The surface this binder covers is mixed. Aromatic and other greasy side chains lie close to lysines, an aspartate and a run of threonines, so a good partner has to offer both oily contact and well-placed charge. It belongs to a PemK/MazF-family toxin from Runella, the toxin half of a type II toxin-antitoxin system; the sequence shown may be one domain of it.

Target sequence: MKVNQRDVVFVHFHLPNGQFKPHPAVVISTNDLYEAEGIYYAVMLSTKQHNPDFMVTLVPNDFNYPTDTTSYAKCQLIIQLNDYDIIKRFGSIKAESLKLIIDKINEVVFGQG

The binder is an antibody Fv, a VH and a VL domain, with each chain numbered sequentially from its first residue.

Starting design: VH: EVQLVESGGGLVKPGGSLKLSCAASGFTFSDYAMSWVRQTPEKRLEWVATIDQDGSYKYYPDSVKGRFTISRDNAKNSLYLQMSSLRSEDTAMYYCARRPDEFGLLNLLDYWGQGTSVTVSS VL: EIVLTQSPALMAASPGEKVTITCSVSLSVSEIWLFWYQQKSETSPKPWIYGASDLVSGVPVRFSGSGSGTSYSLTISSMEAEDAATYYCQQQYSRPRTFGGGTKLEIK

This is the structural model for those sequences.
């Protein structure tokens, strides 16, 4: 399944116990990367806020589709995906919300390198 | 194991008030959005209210908006539904239900309590 | 609000029969927001199918779901006595979230 930057997707995810479990994620990579290389980068979403310094809060209004649940983008958990890893597309997050995620990744993953 | 136990139902006259409670156990309550769903005597299911993990977002259909208030106390692992201006059409079994943590975007109600009965009658 | 109309409201099936229950939605929805619940007598509903076609863990493989847009169905490939229950479809595409009227399925 082909998707775009800011899309909220359900993906195949490897659990620590070796099982596969569907899990929500937000595509953060550019559409140009996909057209060039056939890959996406995404951050995992959770309803649990374990490490708030590494997370961006996404409230229901940050989504372009109906949800009642606050979610947390795990900026410390960046995954590479291809078309076959993507199970379903729910919709997208707003551009302002993507900016917050990218800024958080720069802050907590890359730093002042 | 996940358990949800509703209480506070009963018989009430039209215009009256009731407060329903739901005691949660077997999971980290504050990680989950919660909903109230009711089932009428005709067995129709109706969504009543939803509250997010910390209580910042509360959501109601027009049929109960302004009359019902959902709330939670995460320190007590408890969900509440304050009902006022009750009408005969509010007669139902009221269920407390949980939204899944890992599939929260799906809005599936994965665990339901056994319900508490509310009868609004003269 | 989005109205879900289930058909039939009541049916019976013999063991081994194929059962199909339909859910008609008053306007097109994305199938990822279409859910099915099973409710047995004297119990609360249980999640059964999510995303129109995906089985909740523990649901027997004789169950399947399908559909898109305004038309969805739940199918039991071979009826068993334990499948006697009421089945509800639900949409969460638009607020308010709404349920179908239910299909009561009995064993002959």
């Amino acid at each position: 399944m082909k998707v775009n930057q800011r899309d909220v997707v359900f993906v195949h995810f490897h659990l620590p116990n070796g099982q596969f479990k569907p899990h929500p994620a937000v595509v953060i990579s550019t559409n140009d990367l996909y057209e060039a290389e056939g890959i996406y980068y995404a951050v995992m979403l959770s309803t649990k806020q374990h490490n708030p310094d590494f997370m961006v809060t996404l409230v229901p209004n940050d989504f372009n589709y109906p949800t009642d649940t606050t979610s947390y983008a795990k900026c410390q958990l960046i995954i590479q995906l291809n078309d076959y890893d993507i199970i379903k597309r729910f919709g997208s997050i707003k551009a302002e919300s993507l900016k917050l995620i990218i800024d958080k990744i720069n802050e907590v993953v890359f730093g002042q390198g | 194991e996940v358990q949800l136990v509703e209480s506070g139902g009963g018989l009430v006259k039209p215009g009256g008030s009731l407060k329903l409670s739901c005691a949660a156990s077997g999971f980290t309550f504050s990680d989950y959005a919660m909903s109230w769903v009711r089932q009428t005597p005709e067995k129709r299911l109706e969504w009543v209210a939803t509250i997010d993990q910390d209580g910042s977002y509360k959501y109601y259909p027009d049929s109960v908006k302004g009359r019902f208030t959902i709330s939670r106390d995460n320190a007590k692992n408890s969900l509440y539904l304050q009902m006022s201006s009750l009408r005969s059409e509010d007669t139902a079994m009221y269920y407390c239900a949980r939204r899944p943590d890992e599939f929260g975007l799906l809005n599936l109600l994965d665990y339901w309590g056994q319900g508490t009965s509310v009868t609004v009658s003269s | 609000e989005i109205v879900l109309t289930q058909s039939p409201a009541l049916m019976a099936a013999s063991p081994g029969e194929k059962v199909t229950i339909t859910c008609s939605v008053s306007l097109s929805v994305s199938e990822i927001w279409l859910f099915w619940y099973q409710q047995k007598s004297e119990t609360s509903p249980k999640p059964w199918i999510y995303g129109a076609s995906d089985l909740v863990s523990g649901v027997p493989v004789r169950f399947s779901g399908s559909g898109s847009g305004t038309s969805y169905s739940l199918t039991i490939s071979s009826m068993e006595a334990e499948d006697a229950a009421t089945y509800y479809c639900q949409q969460q595409y638009s607020r308010p979230r709404t349920f179908g009227g239910g299909t009561k399925l009995e064993i002959k």

All structures and outcomes described here are computed; none has been measured.

In the starting model, VH D31 and D101 face target K48, and VH Q53 and D52 reach the target's threonine loop at T47 and T70. VH R99 and VL R95 and R97 pair with target D68. VH F103, L105 and L106 cover greasy ground around target F10, P24, F63 and F90, while VL I32 and W33 lean on F90 from the other side and VL D54 pairs with target K88. Each mutant below is compared with the working design, the best found so far.

## Mutant 1: VH A33L + VL G51S

This mutant joins A33L in CDR-H1 of VH to G51S in CDR-L2 of VL. It is expected to be a much weaker binder, so the working design stays as it was. VH A33 lightly touches target T69, and VL G51 lightly touches target K88. With both edits, the model no longer places the binder reliably. The larger leucine may crowd a tight spot, but the two edits are not separated.

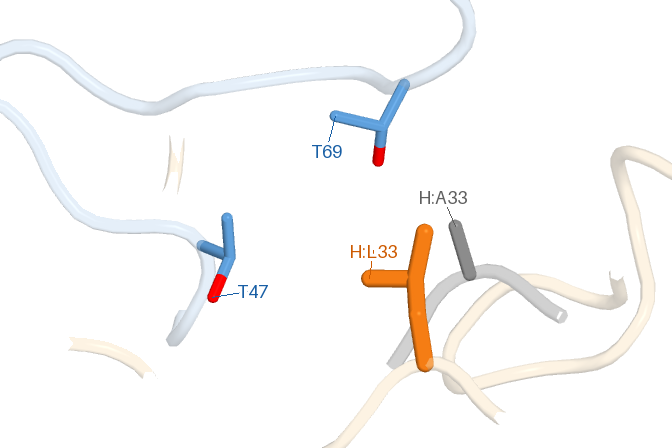
VH A33L near target T47 and T69, with the old side chain in gray, the new one in orange and the target's residues in blue. Each close-up shows one of several predicted models, with close polar atoms joined by dashes; the text counts only contacts that most of the models share.

## Mutant 2: VH D31S + VH Q53W

Both edits are in VH: D31S in CDR-H1 and Q53W in CDR-H2. Predicted affinity falls sharply, and the edits are dropped. D31 sits against target K48, while the Q53 side chain hydrogen-bonds to the backbone of target T47 and T70. No dependable placement is modelled for either replacement. Serine lacks the negative charge that suits a lysine, and tryptophan cannot replace glutamine's amide, so either change could contribute.

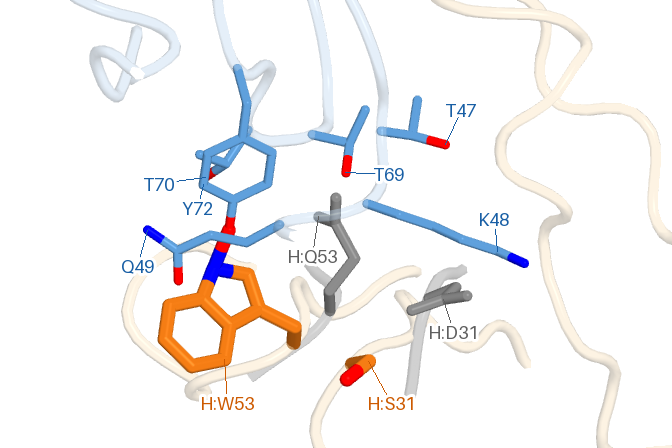
VH D31S and Q53W, shown with target T47, K48, Q49, T69, T70 and Y72.

## Mutant 3: VH D52N + VH F103H

Here D52N in CDR-H2 meets F103H in CDR-H3, both in VH. The pair is expected to enhance affinity, and the mutant becomes the working design. N52 keeps the hydrogen bond to target T70 that D52 made. F103 packs on target F10; H103 instead packs on P24, L45 and F63 and hydrogen-bonds to Y65 and S71. VH L106 loses its contact with F90. Histidine's ring can both pack and hydrogen-bond, which may suit this mixed pocket, though the gain belongs to the pair.

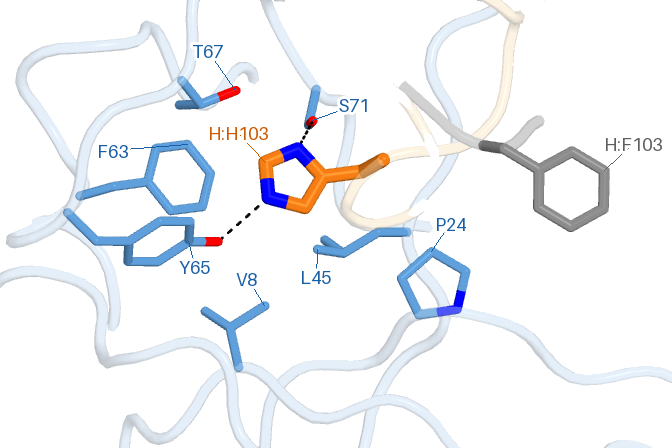
VH F103H, with the old binder laid onto the new pose, beside target V8, P24, L45, F63, Y65, T67 and S71.

## Mutant 4: VH Q53S + VL S53D

Two residues numbered 53 change: Q53S in CDR-H2 of VH and S53D in CDR-L2 of VL. The mutant is expected to be a much weaker binder, and the working design is kept. VH Q53 still bonds to the backbone of target T47 and T70 and also packs on T70, whereas VL S53 has no lasting target contact. The mutant's pose is not trustworthy. Serine is probably too short to replace glutamine's reach, but the VL edit cannot be excluded.

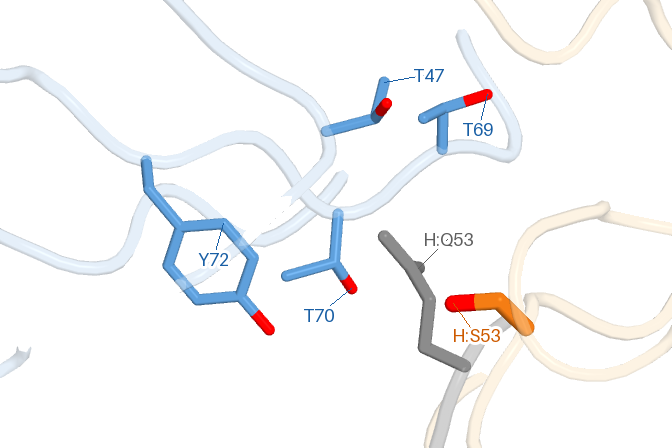
VH Q53S, drawn with target T47, T69, T70 and Y72.

## Mutant 5: VH D31E + VH R99V

In VH, D31E alters CDR-H1 and R99V alters CDR-H3. Predicted affinity rises, and both edits are carried forward. E31 keeps its negative charge and its place against target K48. V99 gives up arginine's salt bridge with target D68 and only grazes D68 and T69. Meanwhile the side chain of VH N107 gains a hydrogen bond to the backbone of P66. Losing a salt bridge looks costly, but VL R95 and R97 also face D68, so a third arginine may be redundant.

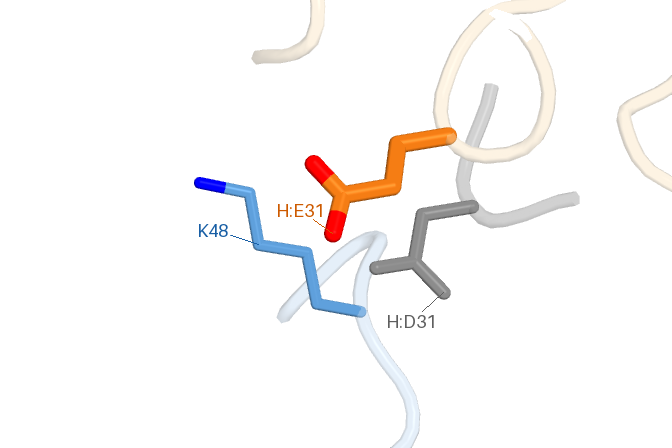
VH D31E beside target K48.

## Mutant 6: VH Q53N + VL W33Y

Q53N shortens a CDR-H2 side chain in VH, and W33Y changes an aromatic residue in CDR-L1 of VL. The combination is expected to reduce affinity greatly, so neither edit is kept. Until now VH Q53 has held the backbone of target T47 and T70, and VL W33 has packed on Y65 and F90. The new complex has no reliable pose. Asparagine keeps the amide but is shorter, which may matter here; the smaller tyrosine may matter too.

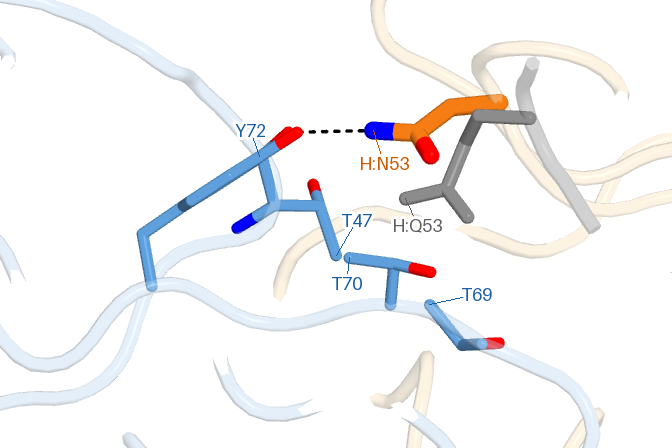
VH Q53N, shown with target T47, T69, T70 and Y72.

## Mutant 7: VH V99R + VH D101G

Both edits fall in CDR-H3 of VH: V99R brings back the starting arginine, and D101G removes a side chain. The mutant is expected to be a weaker binder and is set aside. R99 regains its salt bridge with target D68. G101 keeps the backbone hydrogen bond to T47 but loses D101's salt bridge with K48. The missing negative charge is a likely cost, though the arginine could also contribute.

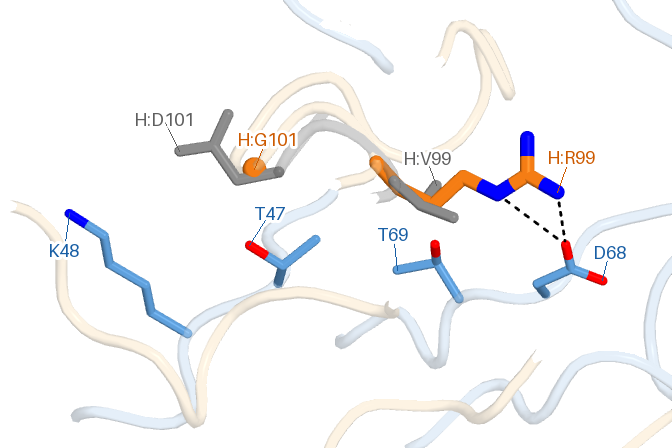
VH V99R and D101G, with target T47, K48, D68 and T69.

## Mutant 8: VH T50E + VH D101Y

T50E in CDR-H2 and D101Y in CDR-H3 are both VH edits. Predicted affinity drops a long way, leaving the working design in place. T50 packs on and hydrogen-bonds to target D68, while D101 pairs with K48. Neither new residue is placed with confidence. Glutamate would bring negative charge towards an aspartate, and tyrosine would take it away from a lysine; both are poor matches on charge.

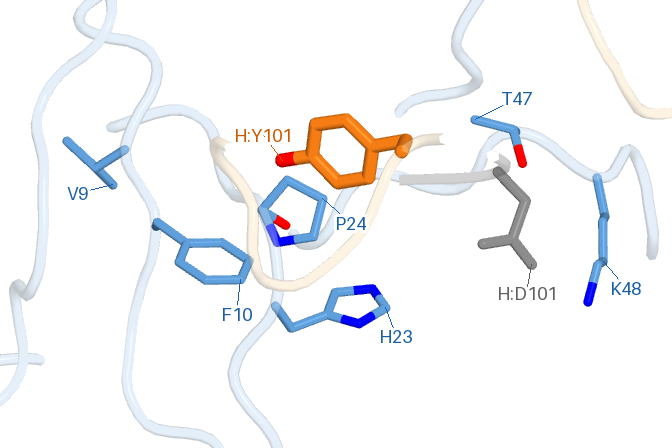
VH D101Y, laid onto the earlier design's pose, near target V9, F10, H23, P24, T47 and K48.

## Mutant 9: VH A33H + VH L105I

This VH pair places A33H in CDR-H1 and L105I in CDR-H3. It is expected to be a much weaker binder and goes no further. A33 packs on target D68 and T69, and L105 on F10 and P24. The model offers no firm placement for the mutant. Isoleucine is as greasy as leucine, so the bulkier histidine is perhaps the likelier problem, but the edits were not tested apart.

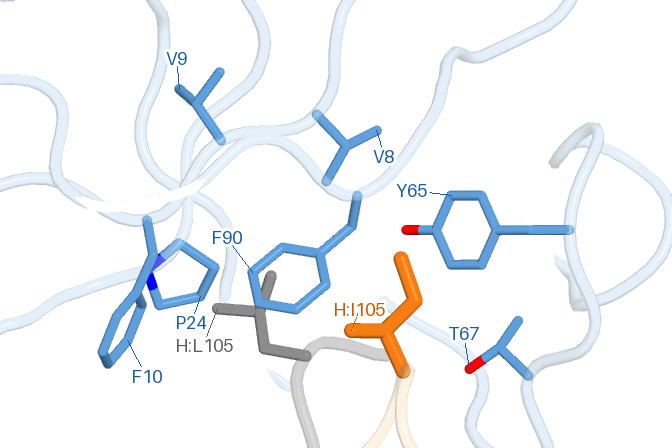
VH L105I, laid onto the earlier design's pose, with target V8, V9, F10, P24, Y65, T67 and F90.

## Mutant 10: VL G51D + VL S94K

Both edits are in VL, with G51D in CDR-L2 and S94K in CDR-L3. Predicted affinity is essentially unchanged, so the working design remains. D51 forms a new salt bridge with target K88, where G51 only brushed it. K94, like S94, has slight contact with P66. VL D54 already pairs with K88 in the starting model, which may be why a second acid adds little.

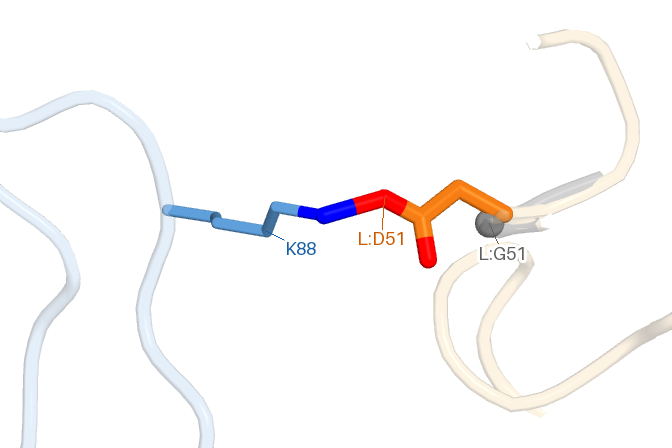
VL G51D next to target K88.

## Mutant 11: VL W33L + VL Q92W

In VL, W33L removes an aromatic ring from CDR-L1 and Q92W adds one to CDR-L3. The mutant is expected to be a weaker binder, and it is not adopted. W33 packs on target Y65 and F90; L33 has no lasting contact. W92 does gain packing on P66 and D68, but VH N107 loses its hydrogen bond to the P66 backbone. The new ring apparently does not make up for the old one.

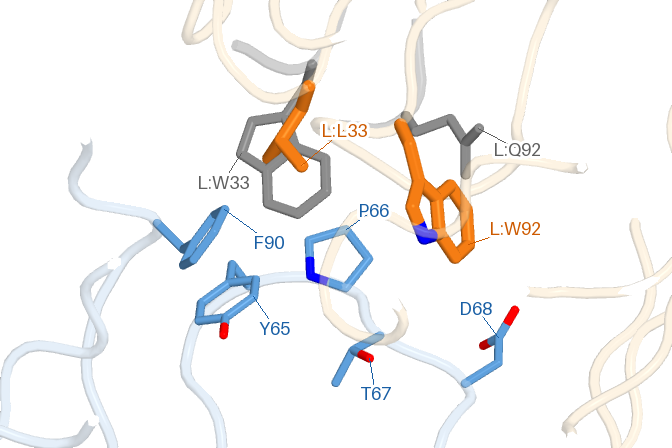
VL W33L and Q92W, with target Y65, P66, T67, D68 and F90.

## Mutant 12: VH V99R + VL W33Y

V99R in CDR-H3 of VH is combined with W33Y in CDR-L1 of VL. Together they are expected to reduce affinity, and the working design stands. R99 again forms a salt bridge with target D68. Y33 still packs on Y65, but it replaces packing on F90 with a side-chain hydrogen bond to that residue's backbone. Tyrosine's smaller aromatic surface may be one cost; the contacts do not settle how much each edit contributes.

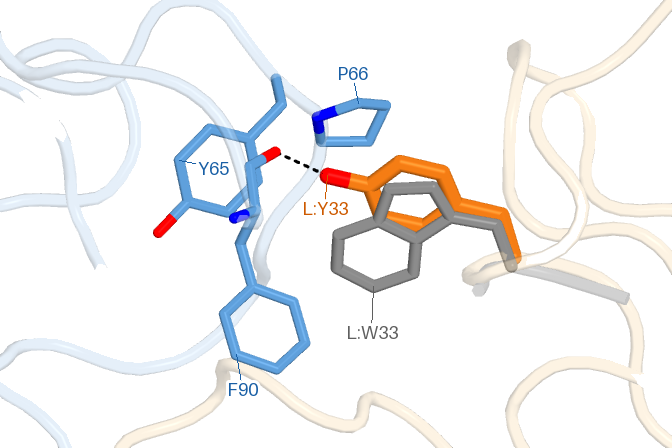
VL W33Y beside target Y65, P66 and F90.

## Mutant 13: VH E31D + VH Y59F

E31D returns CDR-H1 of VH to its starting residue, and Y59F removes a hydroxyl in CDR-H2. Predicted affinity rises, and this mutant becomes the working design. D31 still packs on target K48. Y59 had no lasting contact, but F59 packs on P60 and D68. VL R97 also gains a side-chain hydrogen bond to the P66 backbone, while VH T50 loses its hydrogen bond to D68. The greasier ring may suit P60, though the edits came together.

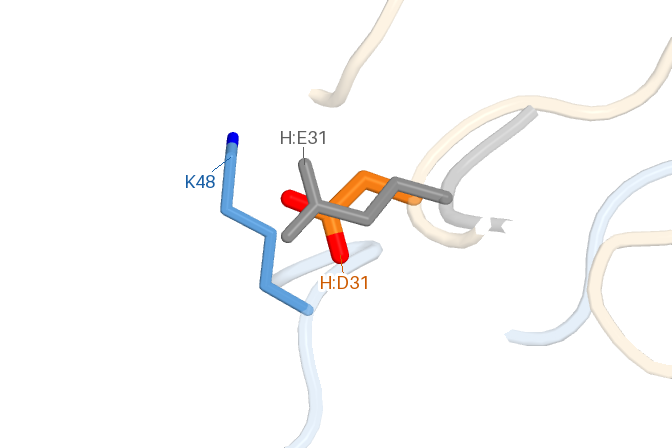
VH E31D facing target K48.

## Mutant 14: VH D101G + VH E102P

Neighbouring acids in CDR-H3 of VH change in D101G and E102P. The mutant is expected to be a weaker binder and is discarded. D101 pairs with target K48. E102 does too, and its side chain also hydrogen-bonds to S46 and T47. G101 only skims T47 and T69, and P102 merely packs on T47. Two negative charges facing a lysine are gone, which probably explains much of the loss.

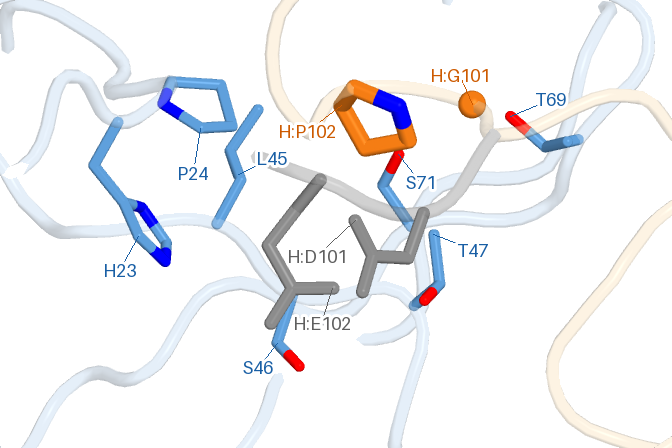
VH D101G and E102P, with target H23, P24, L45, S46, T47, T69 and S71.

## Mutant 15: VH N107D + VL I32F

N107D lies in CDR-H3 of VH, and I32F in CDR-L1 of VL. Predicted affinity falls steeply, so both are rejected. D107 hydrogen-bonds to target T69 and to the D68 backbone, replacing N107's bond to the P66 backbone, but its negative charge now lies near that of D68. F32 keeps I32's packing on K88 and F90. Repulsion between the two acids is a plausible cause, with the VL edit not ruled out.

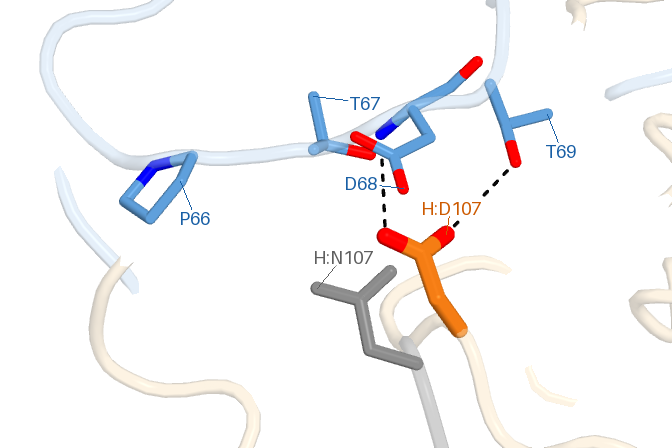
VH N107D, shown with target P66, T67, D68 and T69.

## Mutant 16: VH E102P + VL Q92S

E102P in CDR-H3 of VH is paired with Q92S in CDR-L3 of VL. The mutant is expected to be a weaker binder, and the working design is retained. P102 packs on target T47 but lacks E102's salt bridge with K48 and its hydrogen bonds to S46 and T47. VH D101 also gives up its salt bridge with K48. S92 grazes P66 just as Q92 did. Proline's lack of charge is the likelier reason.

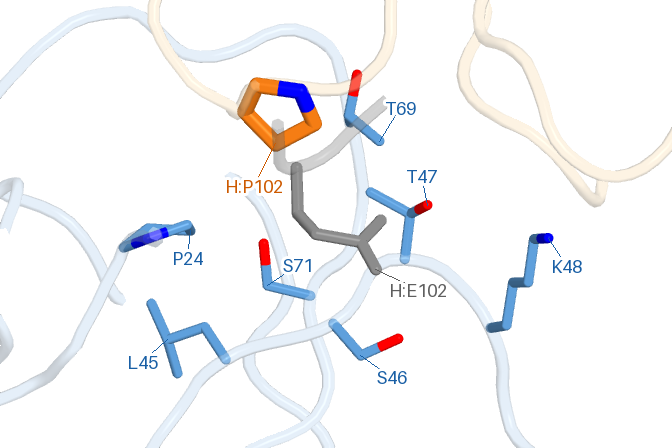
VH E102P, with target P24, L45, S46, T47, K48, T69 and S71.

## The final design

The best design is therefore Mutant 13. It differs from the start by D52N, R99V, F103H and Y59F, all in VH, and is expected to be a much stronger binder than the starting design. Confidence in its modelled interface is only moderate.

Final design: VH: EVQLVESGGGLVKPGGSLKLSCAASGFTFSDYAMSWVRQTPEKRLEWVATINQDGSYKFYPDSVKGRFTISRDNAKNSLYLQMSSLRSEDTAMYYCARVPDEHGLLNLLDYWGQGTSVTVSS VL: EIVLTQSPALMAASPGEKVTITCSVSLSVSEIWLFWYQQKSETSPKPWIYGASDLVSGVPVRFSGSGSGTSYSLTISSMEAEDAATYYCQQQYSRPRTFGGGTKLEIK

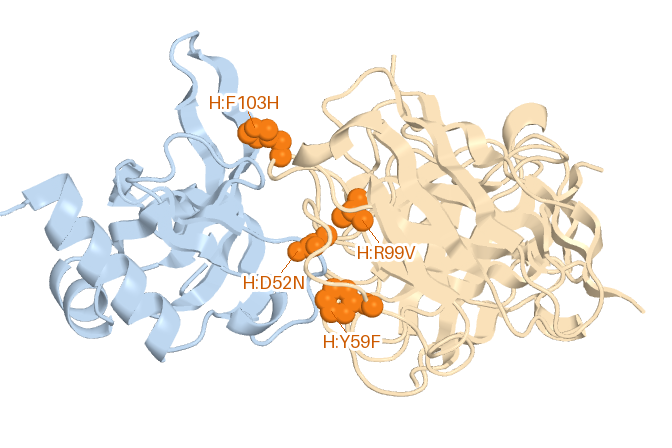
The whole final complex, with the target in pale blue, the binder in pale orange and the side chains that differ from the start as orange spheres.

## What this target wants from a binder

Around target K48, the predictions favor acids. VH 31 works as aspartate or glutamate, and VH D101 and E102 are best left alone: every mutant that replaced either was predicted weaker, though always alongside another edit.

At the threonine loop, they favor glutamine at VH 53, whose side chain holds the backbone of T47 and T70. Tryptophan, serine and asparagine all appeared in much weaker mutants, again with partners. Asparagine at VH 52 keeps the bond to T70.

For target D68, VL R95 and R97 supply positive charge, and neither was edited. Valine at VH 99 came in with a gain, and both returns to arginine came with losses, so a third arginine seems unnecessary. Added acids nearby, at VH 50 or 107, look risky.

The greasy side, around F10, Y65 and F90, favors VH L105 and L106 with VL I32 and a full tryptophan at VL 33; leucine and tyrosine there both accompanied losses. Phenylalanine at VH 59 suits P60. Histidine at VH 103 arrived with a gain, but its modelled contacts shift to K21 and H23 in the final design, so its role is less certain.

Finally, keep VH 33 small, since leucine and histidine both appeared in much weaker mutants. A second acid near K88, beside VL D54, seems to add little.